Side-chain changes in a minibinder against a Parageobacillus MerR-type domain

The target is an HTH merR-type domain-containing protein from Parageobacillus, possibly a single domain of it.

Target sequence: MDRNFYRITEFARKASVSVRTLRYYDKLGLLVPKHNQSGHRLYTDEDLIQLQYILSLKFLGFSLKKLKIFLKLMLNIFKND

Starting binder sequence: KKKKFDFDDDDDDDDDDYYIFKAVFLNMSPRNFRLFVKLAKLAIRLGFISKAAALKRLKKRAKKYKDPKFQKLLKKLYKLLQ

Predicted complex (target, then binder):
Amino acid sequence: MDRNFYRITEFARKASVSVRTLRYYDKLGLLVPKHNQSGHRLYTDEDLIQLQYILSLKFLGFSLKKLKIFLKLMLNIFKND
Amino acid sequence: KKKKFDFDDDDDDDDDDYYIFKAVFLNMSPRNFRLFVKLAKLAIRLGFISKAAALKRLKKRAKKYKDPKFQKLLKKLYKLLQ
Repeated sequence: MDRNFYRITEFARKASVSVRTLRYYDKLGLLVPKHNQSGHRLYTDEDLIQLQYILSLKFLGFSLKKLKIFLKLMLNIFKND
Repeated sequence: KKKKFDFDDDDDDDDDDYYIFKAVFLNMSPRNFRLFVKLAKLAIRLGFISKAAALKRLKKRAKKYKDPKFQKLLKKLYKLLQ
């Protein structure tokens, strides 16, 4: 199945965020990418959309702690089977 | 754990936050923007953020940030969240 996958440096550039931010959000469980067989992080276009929500809600005044809770509640709504 | 350490570290980098948020909002599709507005309204209704605080934050940042395209978007968001 052909899908767009981005290594962390490509994704950081595409999303206009630092690699450090992406590693931090992965560590927190806020934005967790898939991994290939070699263990490299692989981000998708869906991850870009989720990152947009994370950052835009943070802009409105969410703490990262509250944002993690809120998005976990909402992920069940957005998650396809 | 909760007493000595806050995980809030978006504290002092106003200029870096500007470029990140500008890129986020200006690259957001109309569909994703509409969904974001719905999520923001739900977050306000559920008490995750205060409506008054969010509106005040939008107004403050619209004054601070000089890009006309971004300011227009922030004013639109302000209206939608009222």

All structures and outcomes here are computed, and none has been checked by experiment.

1. Each design is compared with its parent, the best binder so far, initially the starting sequence. The first puts valine in place of Ala40, a residue of the binder's second helix that only grazes the target's Leu57 and Leu60. Should this change be made, recognition of the target is predicted to deteriorate. Valine rests against target Leu60, but binder Leu81 loses that same partner and binder Leu35 leaves target Tyr53. The branched side chain may crowd its neighbours, and the parent is kept.

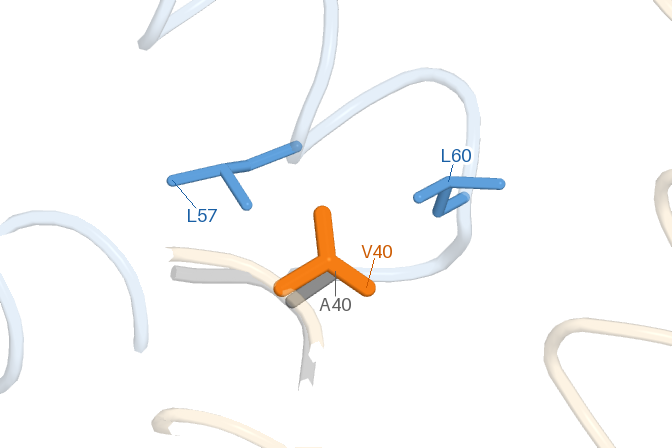
Valine in place of Ala40 beside target Leu57 and Leu60, with the old side chain gray, the new one orange and the target's residues blue. Only one of the repeated predictions is pictured each time, with dashes for its possible hydrogen bonds; the description keeps to bonds found in a majority of the models.

2. Methionine goes in place of Ala43, which lies a turn further along the helix against the target's Phe62 and Phe70. Calculations indicate that this change strongly disfavors complex formation. No reliable bound arrangement emerges, so new contacts cannot be described. There is probably too little room beside these rings for a long side chain, even a hydrophobic one, and alanine stays.

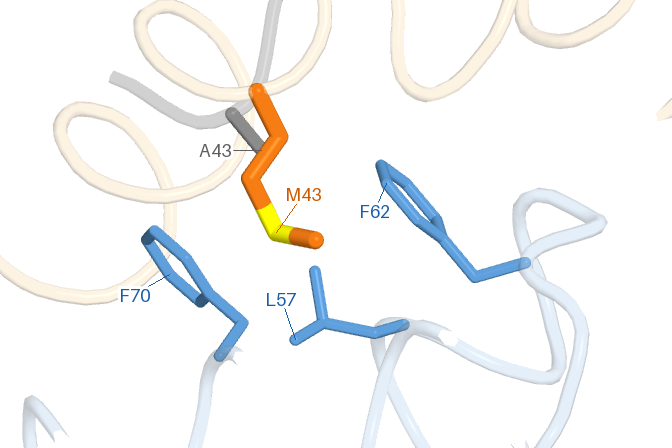
Methionine in place of Ala43, with target Leu57, Phe62 and Phe70.

3. Threonine goes in place of Asp8, which sits in the binder's N-terminal loop and just brushes target Leu64. Against the target, this makes for a better predicted binder. Threonine lies against target Tyr24, and the loop gains further attachments: Phe5 forms a backbone hydrogen bond with target Ser18, Asp6 a salt bridge with target Arg20, and Phe7 a contact with target Val17. Exchanging a charge for a small, partly nonpolar side chain plausibly lets this acidic stretch settle on the surface. This design becomes the parent.

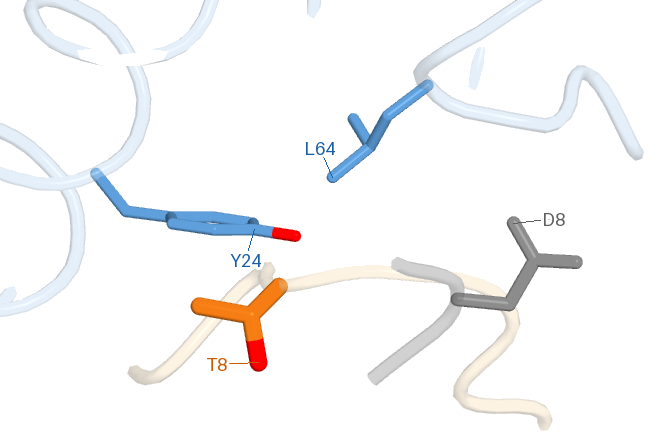
Threonine in place of Asp8, with target Tyr24 and Leu64 and the old binder laid onto the new pose.

4. Histidine goes in place of Ile20, which contacts the target's Leu55 and Phe59 from the binder's first helix. With this change applied, predicted binding is reduced. Histidine keeps target Leu55 and reaches Ser16 but loses Phe59, while binder Val24 comes away from target Leu55. A flat, polar ring seems a poorer match than isoleucine for this hydrophobic patch, and the change is dropped.

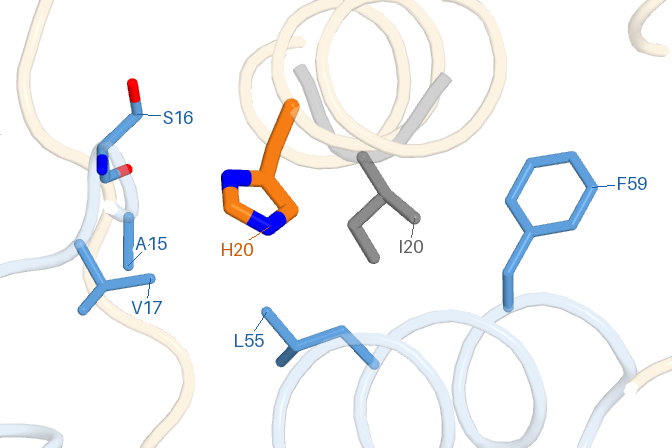
Histidine in place of Ile20, with target Ala15, Ser16, Val17, Leu55 and Phe59.

5. This design has glutamine in place of Phe5 and phenylalanine in place of Ile20. In the parent, the backbone of Phe5 hydrogen-bonds to target Ser18 and Thr21, and Ile20 meets target Leu55 and Phe59. Relative to the parent, the pair is likely to be detrimental to binding. Gln5 makes no lasting contact, Phe20 retains only target Leu55, and the binder's loop lets go of target Lys58 and Ser63. Both rings tried at position 20 miss target Phe59, hinting that shape matters there, but either change could cause this decline. Neither is kept.

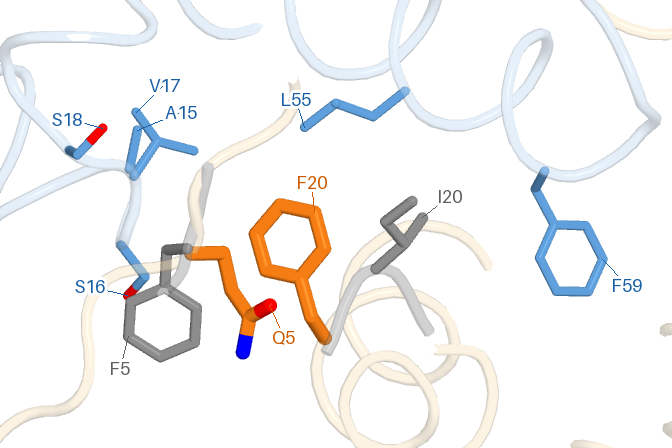
Glutamine in place of Phe5 and phenylalanine in place of Ile20, with target Ala15, Ser16, Val17, Ser18, Leu55 and Phe59.

6. Valine goes in place of Phe5, the loop residue bonded to target Ser18 and Thr21, and glutamine in place of Arg61, which reaches from the third helix to lie against target Phe59 and hydrogen-bond to its backbone. Should both changes be made, recognition is expected to continue essentially unaltered. Val5 only skims the target and Gln61 has no stable partner, although binder Leu58 gains a contact with target Phe59. The lost bonds may be dispensable or compensated. With nothing gained, the parent stands.

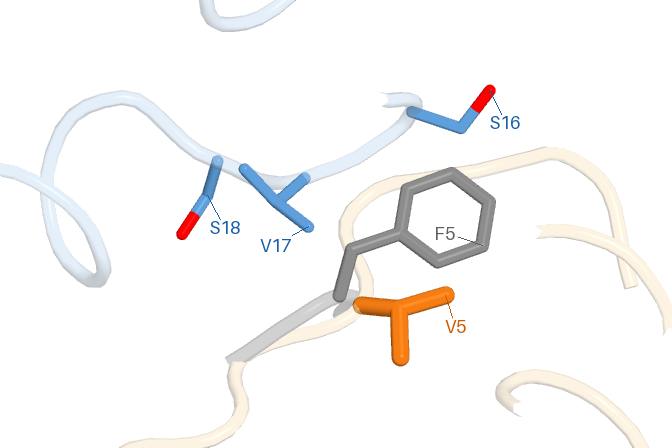
Valine in place of Phe5, with target Ser16, Val17 and Ser18.

7. Two changes fall in the second helix: arginine in place of Leu35, which rests on target Tyr53, and glycine in place of Ala43, which meets target Phe62 and Phe70. Calculations indicate that together they favor complex formation. Arg35 still lies on the tyrosine, as its long stem and flat charged tip allow, while Gly43 scarcely reaches the phenylalanines. Binder Leu39 now contacts target Leu57, and the backbone of binder Phe48 hydrogen-bonds to target Lys66. Removing a methyl group may let the helix sit closer, in keeping with the methionine result, but credit cannot be divided between the changes. Both pass into the new parent.

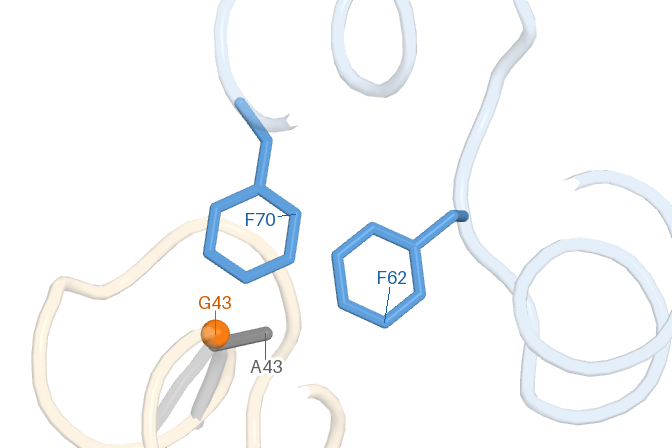
Glycine in place of Ala43, with target Phe62 and Phe70.

8. Histidine in place of Ile20, the neighbour of target Leu55 and Phe59, is combined with leucine in place of Phe36, a second-helix residue touching target Tyr53, Ser56, Leu57 and Leu60. Against the target, the combination makes for a worse predicted binder. His20 again trades target Phe59 for Ser16, and Leu36 falls short of target Leu60. Since histidine was already unfavorable alone, this design says little about the leucine. The parent is retained.

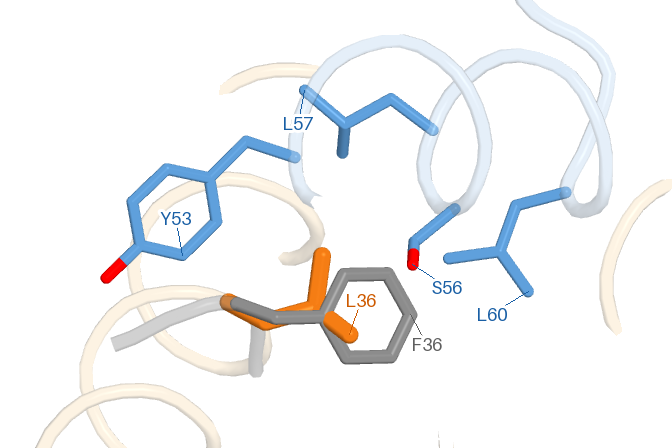
Leucine in place of Phe36, with target Tyr53, Ser56, Leu57 and Leu60.

9. Leucine in place of Phe36 is now the only change, replacing the ring that spans the target's helix from Tyr53 to Leu60. With it applied, binding is presumably reduced. Leucine keeps target Tyr53, Ser56 and Leu57 but not Leu60, which also loses its contacts with binder Ile49 and Leu81. Binder Leu39 parts from target Leu57 as well. The larger ring appears to fill a space that leucine cannot, supporting the packing around it, so phenylalanine remains.

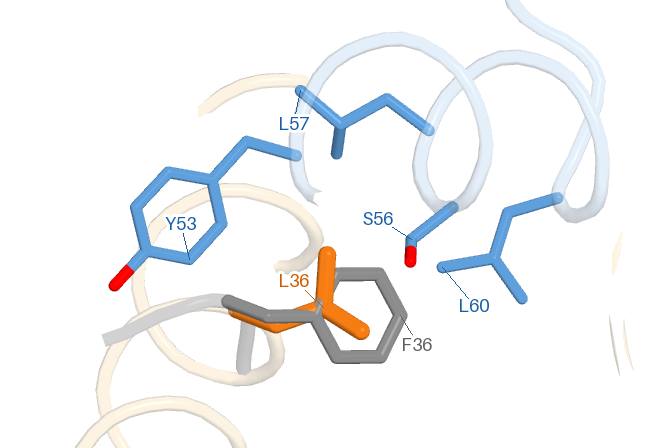
Leucine in place of Phe36 as a single change, with target Tyr53, Ser56, Leu57 and Leu60.

10. Glutamine goes in place of Lys4, near the binder's N-terminus and without a consistent target partner. Relative to the parent, this is likely to be neutral for binding. Glutamine touches target Ala12, Arg13 and Val17, and binder Phe5 gains a backbone hydrogen bond with target Ser16, while binder Phe7 slips off target Thr21. Added contacts on a probably mobile end need not strengthen a complex, and the change is not adopted.

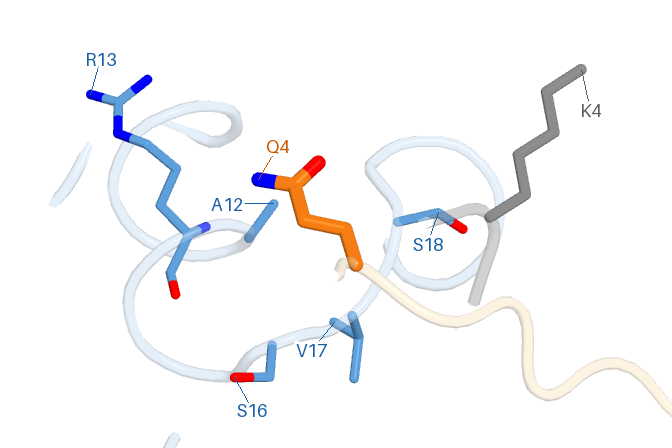
Glutamine in place of Lys4, with target Ala12, Arg13, Ser16, Val17 and Ser18 and the old binder laid onto the new pose.

11. Arginine goes in place of Lys38, a second-helix residue with no regular contact on the target. Should this change be made, predicted recognition stays about the same. Arginine also finds no partner, and a new hydrogen bond from binder Thr8 to target Arg20 brings no evident advantage. Swapping positive side chains outside the interface presumably matters little, and lysine stays.

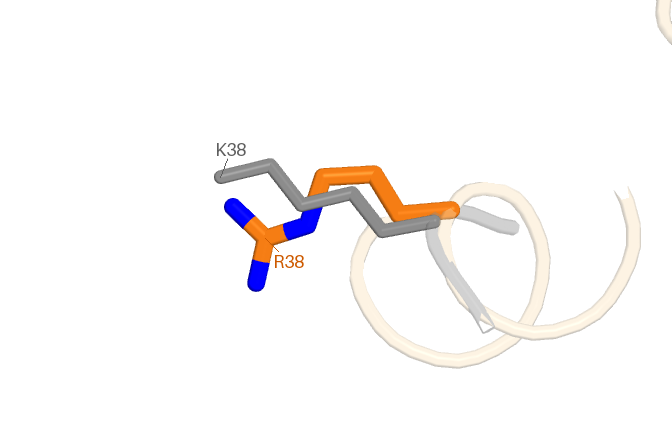
Arginine in place of Lys38, with no target residue near enough to be drawn.

12. This design joins glutamine in place of the unengaged Lys4 with leucine in place of Phe36, which contacts target Tyr53, Ser56, Leu57 and Leu60. Calculations indicate that the pair disfavors complex formation. Gln4 meets target Ala12, Ser16 and Val17, while Leu36 again misses target Leu60. Given the behaviour of each change alone, leucine is the probable cause, and contacts at the terminus do not make up for it. The parent is unchanged.

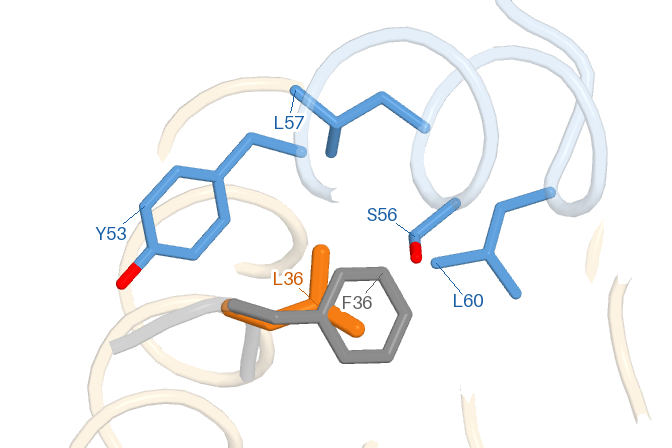
Leucine in place of Phe36 in design 12, with target Tyr53, Ser56, Leu57 and Leu60.

13. Leucine goes in place of Lys22, in the first helix, where the lysine holds no steady contact with the target. Against the target, this makes for an essentially unchanged binder in the prediction. Leucine is equally unengaged, and the only contact lost is between binder Phe7 and target Thr21. A hydrophobic side chain presumably offers little where there is no target surface to cover, and it is not carried forward.

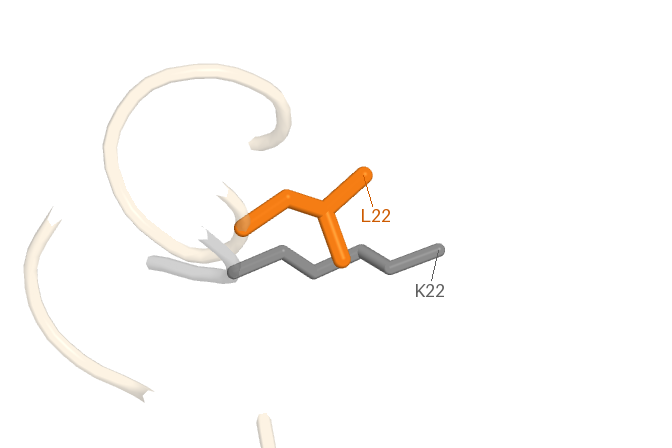
Leucine in place of Lys22, with no target residue within drawing range.

14. Valine in place of Phe5, whose backbone bonds to target Ser18 and Thr21, accompanies leucine in place of Phe36, which lies across target Tyr53, Ser56, Leu57 and Leu60. With both applied, modelled binding is reduced. Val5 has no persistent contact, and target Leu60 loses binder residues 36 and 49, although it gains binder Leu58. The leucine change could account for the decline, but a share from valine is not excluded. Both are discarded.

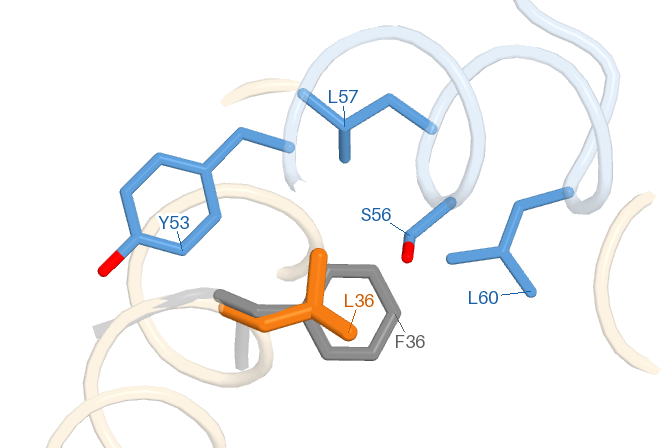
Leucine in place of Phe36 in design 14, with target Tyr53, Ser56, Leu57 and Leu60.

15. Glutamine goes in place of Asn32, which hydrogen-bonds to target Tyr53 from early in the second helix. Relative to the parent, the change is expected to be neutral for binding. The longer amide bonds to target Gln52 instead. One polar contact apparently substitutes for another, and the parent keeps its asparagine.

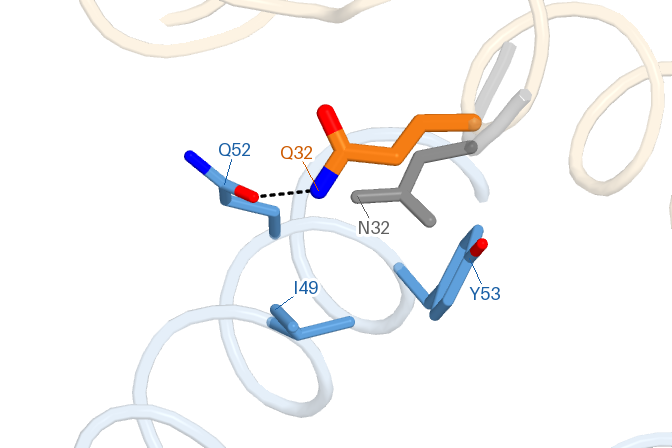
Glutamine in place of Asn32, with target Ile49, Gln52 and Tyr53.

16. Leucine goes in place of both Phe36 and Ile49. The former touches target Tyr53, Ser56, Leu57 and Leu60, and the latter meets target Leu60 and Phe62 from the loop after the second helix. Should both changes be made, recognition is predicted to deteriorate. Leu49 keeps the isoleucine's partners and adds target Gly61, but Leu36 lacks target Leu60 and binder Leu39 loses target Leu57. The new loop residue apparently cannot compensate for the missing ring, though its own effect is unresolved. Neither change is retained.

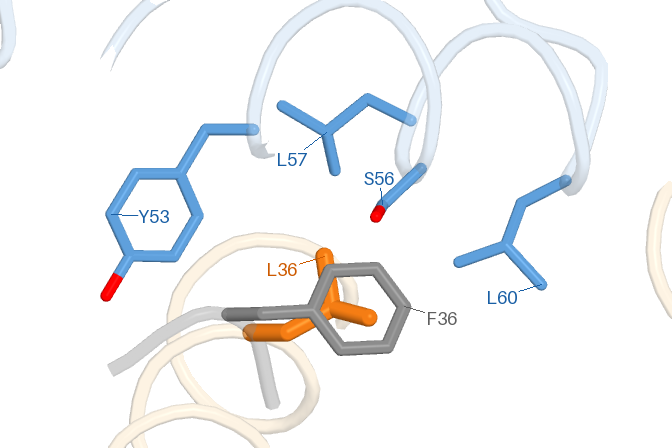
Leucine in place of Phe36 in design 16, with target Tyr53, Ser56, Leu57 and Leu60.

17. Asparagine goes in place of Asp10, a loop residue that touches target Ser63 and hydrogen-bonds to the backbone of target Leu64, and valine in place of Ile49, which rests on target Leu60 and Phe62. Calculations indicate that the pair is roughly neutral toward complex formation. Asn10 disengages, Val49 exchanges target Leu60 for Gly61, and binder Phe48 loses its hydrogen bond to target Lys66. The contacts do not explain why these losses cost so little. The parent is kept.

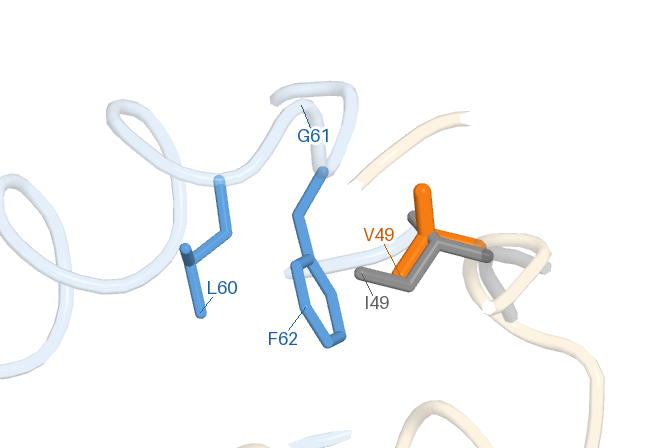
Valine in place of Ile49, with target Leu60, Gly61 and Phe62.

18. Two starting residues return: aspartate in place of Thr8, which lies against target Arg20, Thr21 and Tyr24, and leucine in place of Arg35, which rests on target Tyr53. Against the target, this makes for a worse predicted binder. Asp8 retains only target Tyr24, Leu35 stays on the tyrosine, and binder Leu39 loses target Leu57. The result agrees with the earlier advantage of threonine but does not isolate the contribution of arginine. The parent is retained.

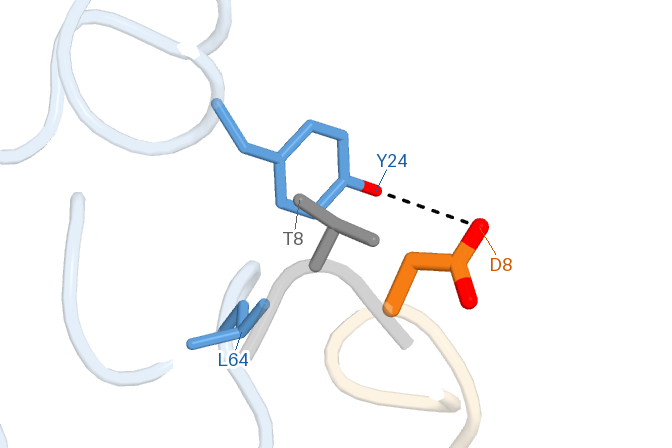
Aspartate in place of Thr8, with target Tyr24 and Leu64 and the old binder laid onto the new pose.

The best binder overall is design 7, which carries threonine in place of Asp8, arginine in place of Leu35 and glycine in place of Ala43. Its interface is modelled with confidence, and it is predicted to bind far better than the starting sequence.

Final binder sequence: KKKKFDFTDDDDDDDDDYYIFKAVFLNMSPRNFRRFVKLAKLGIRLGFISKAAALKRLKKRAKKYKDPKFQKLLKKLYKLLQ

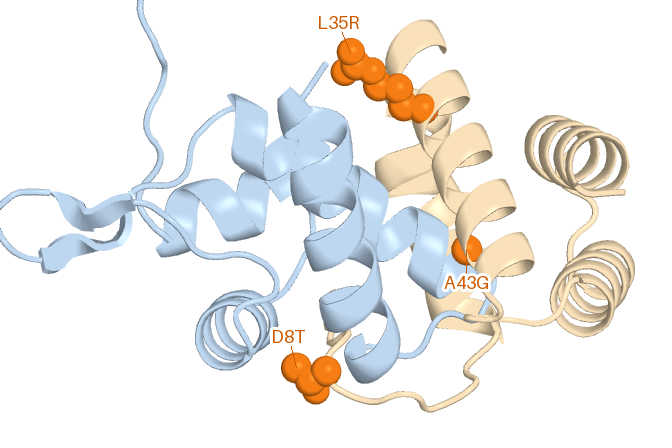
The whole final complex, with the target pale blue, the binder pale orange and the side chains that differ from the start as orange spheres.

The predictions favor a binder that covers the target's largely hydrophobic surface from Tyr53 to Phe62 with closely fitted side chains. Binder position 36 prefers phenylalanine, which reaches target Leu60, and every design with leucine there falls behind. Position 20 is best served by isoleucine against target Leu55 and Phe59. Binder Val24, Phe25, Leu39, Phe48 and Arg57 also line the interface, although they are never varied. Where the second helix approaches the target, small residues are favored: alanine at 40, and glycine or alanine at 43, with glycine in the best design alongside arginine at 35 on target Tyr53.

In the N-terminal loop, the predictions favor threonine over aspartate at binder position 8, against target Arg20, Thr21 and Tyr24. Binder positions 4, 22, 32 and 38 tolerate the replacements tried without benefit, and positions 5, 10, 49 and 61 show some latitude in paired changes. The changes to avoid are added bulk at 40 and especially 43, a smaller side chain at 36, and histidine or possibly other rings at 20.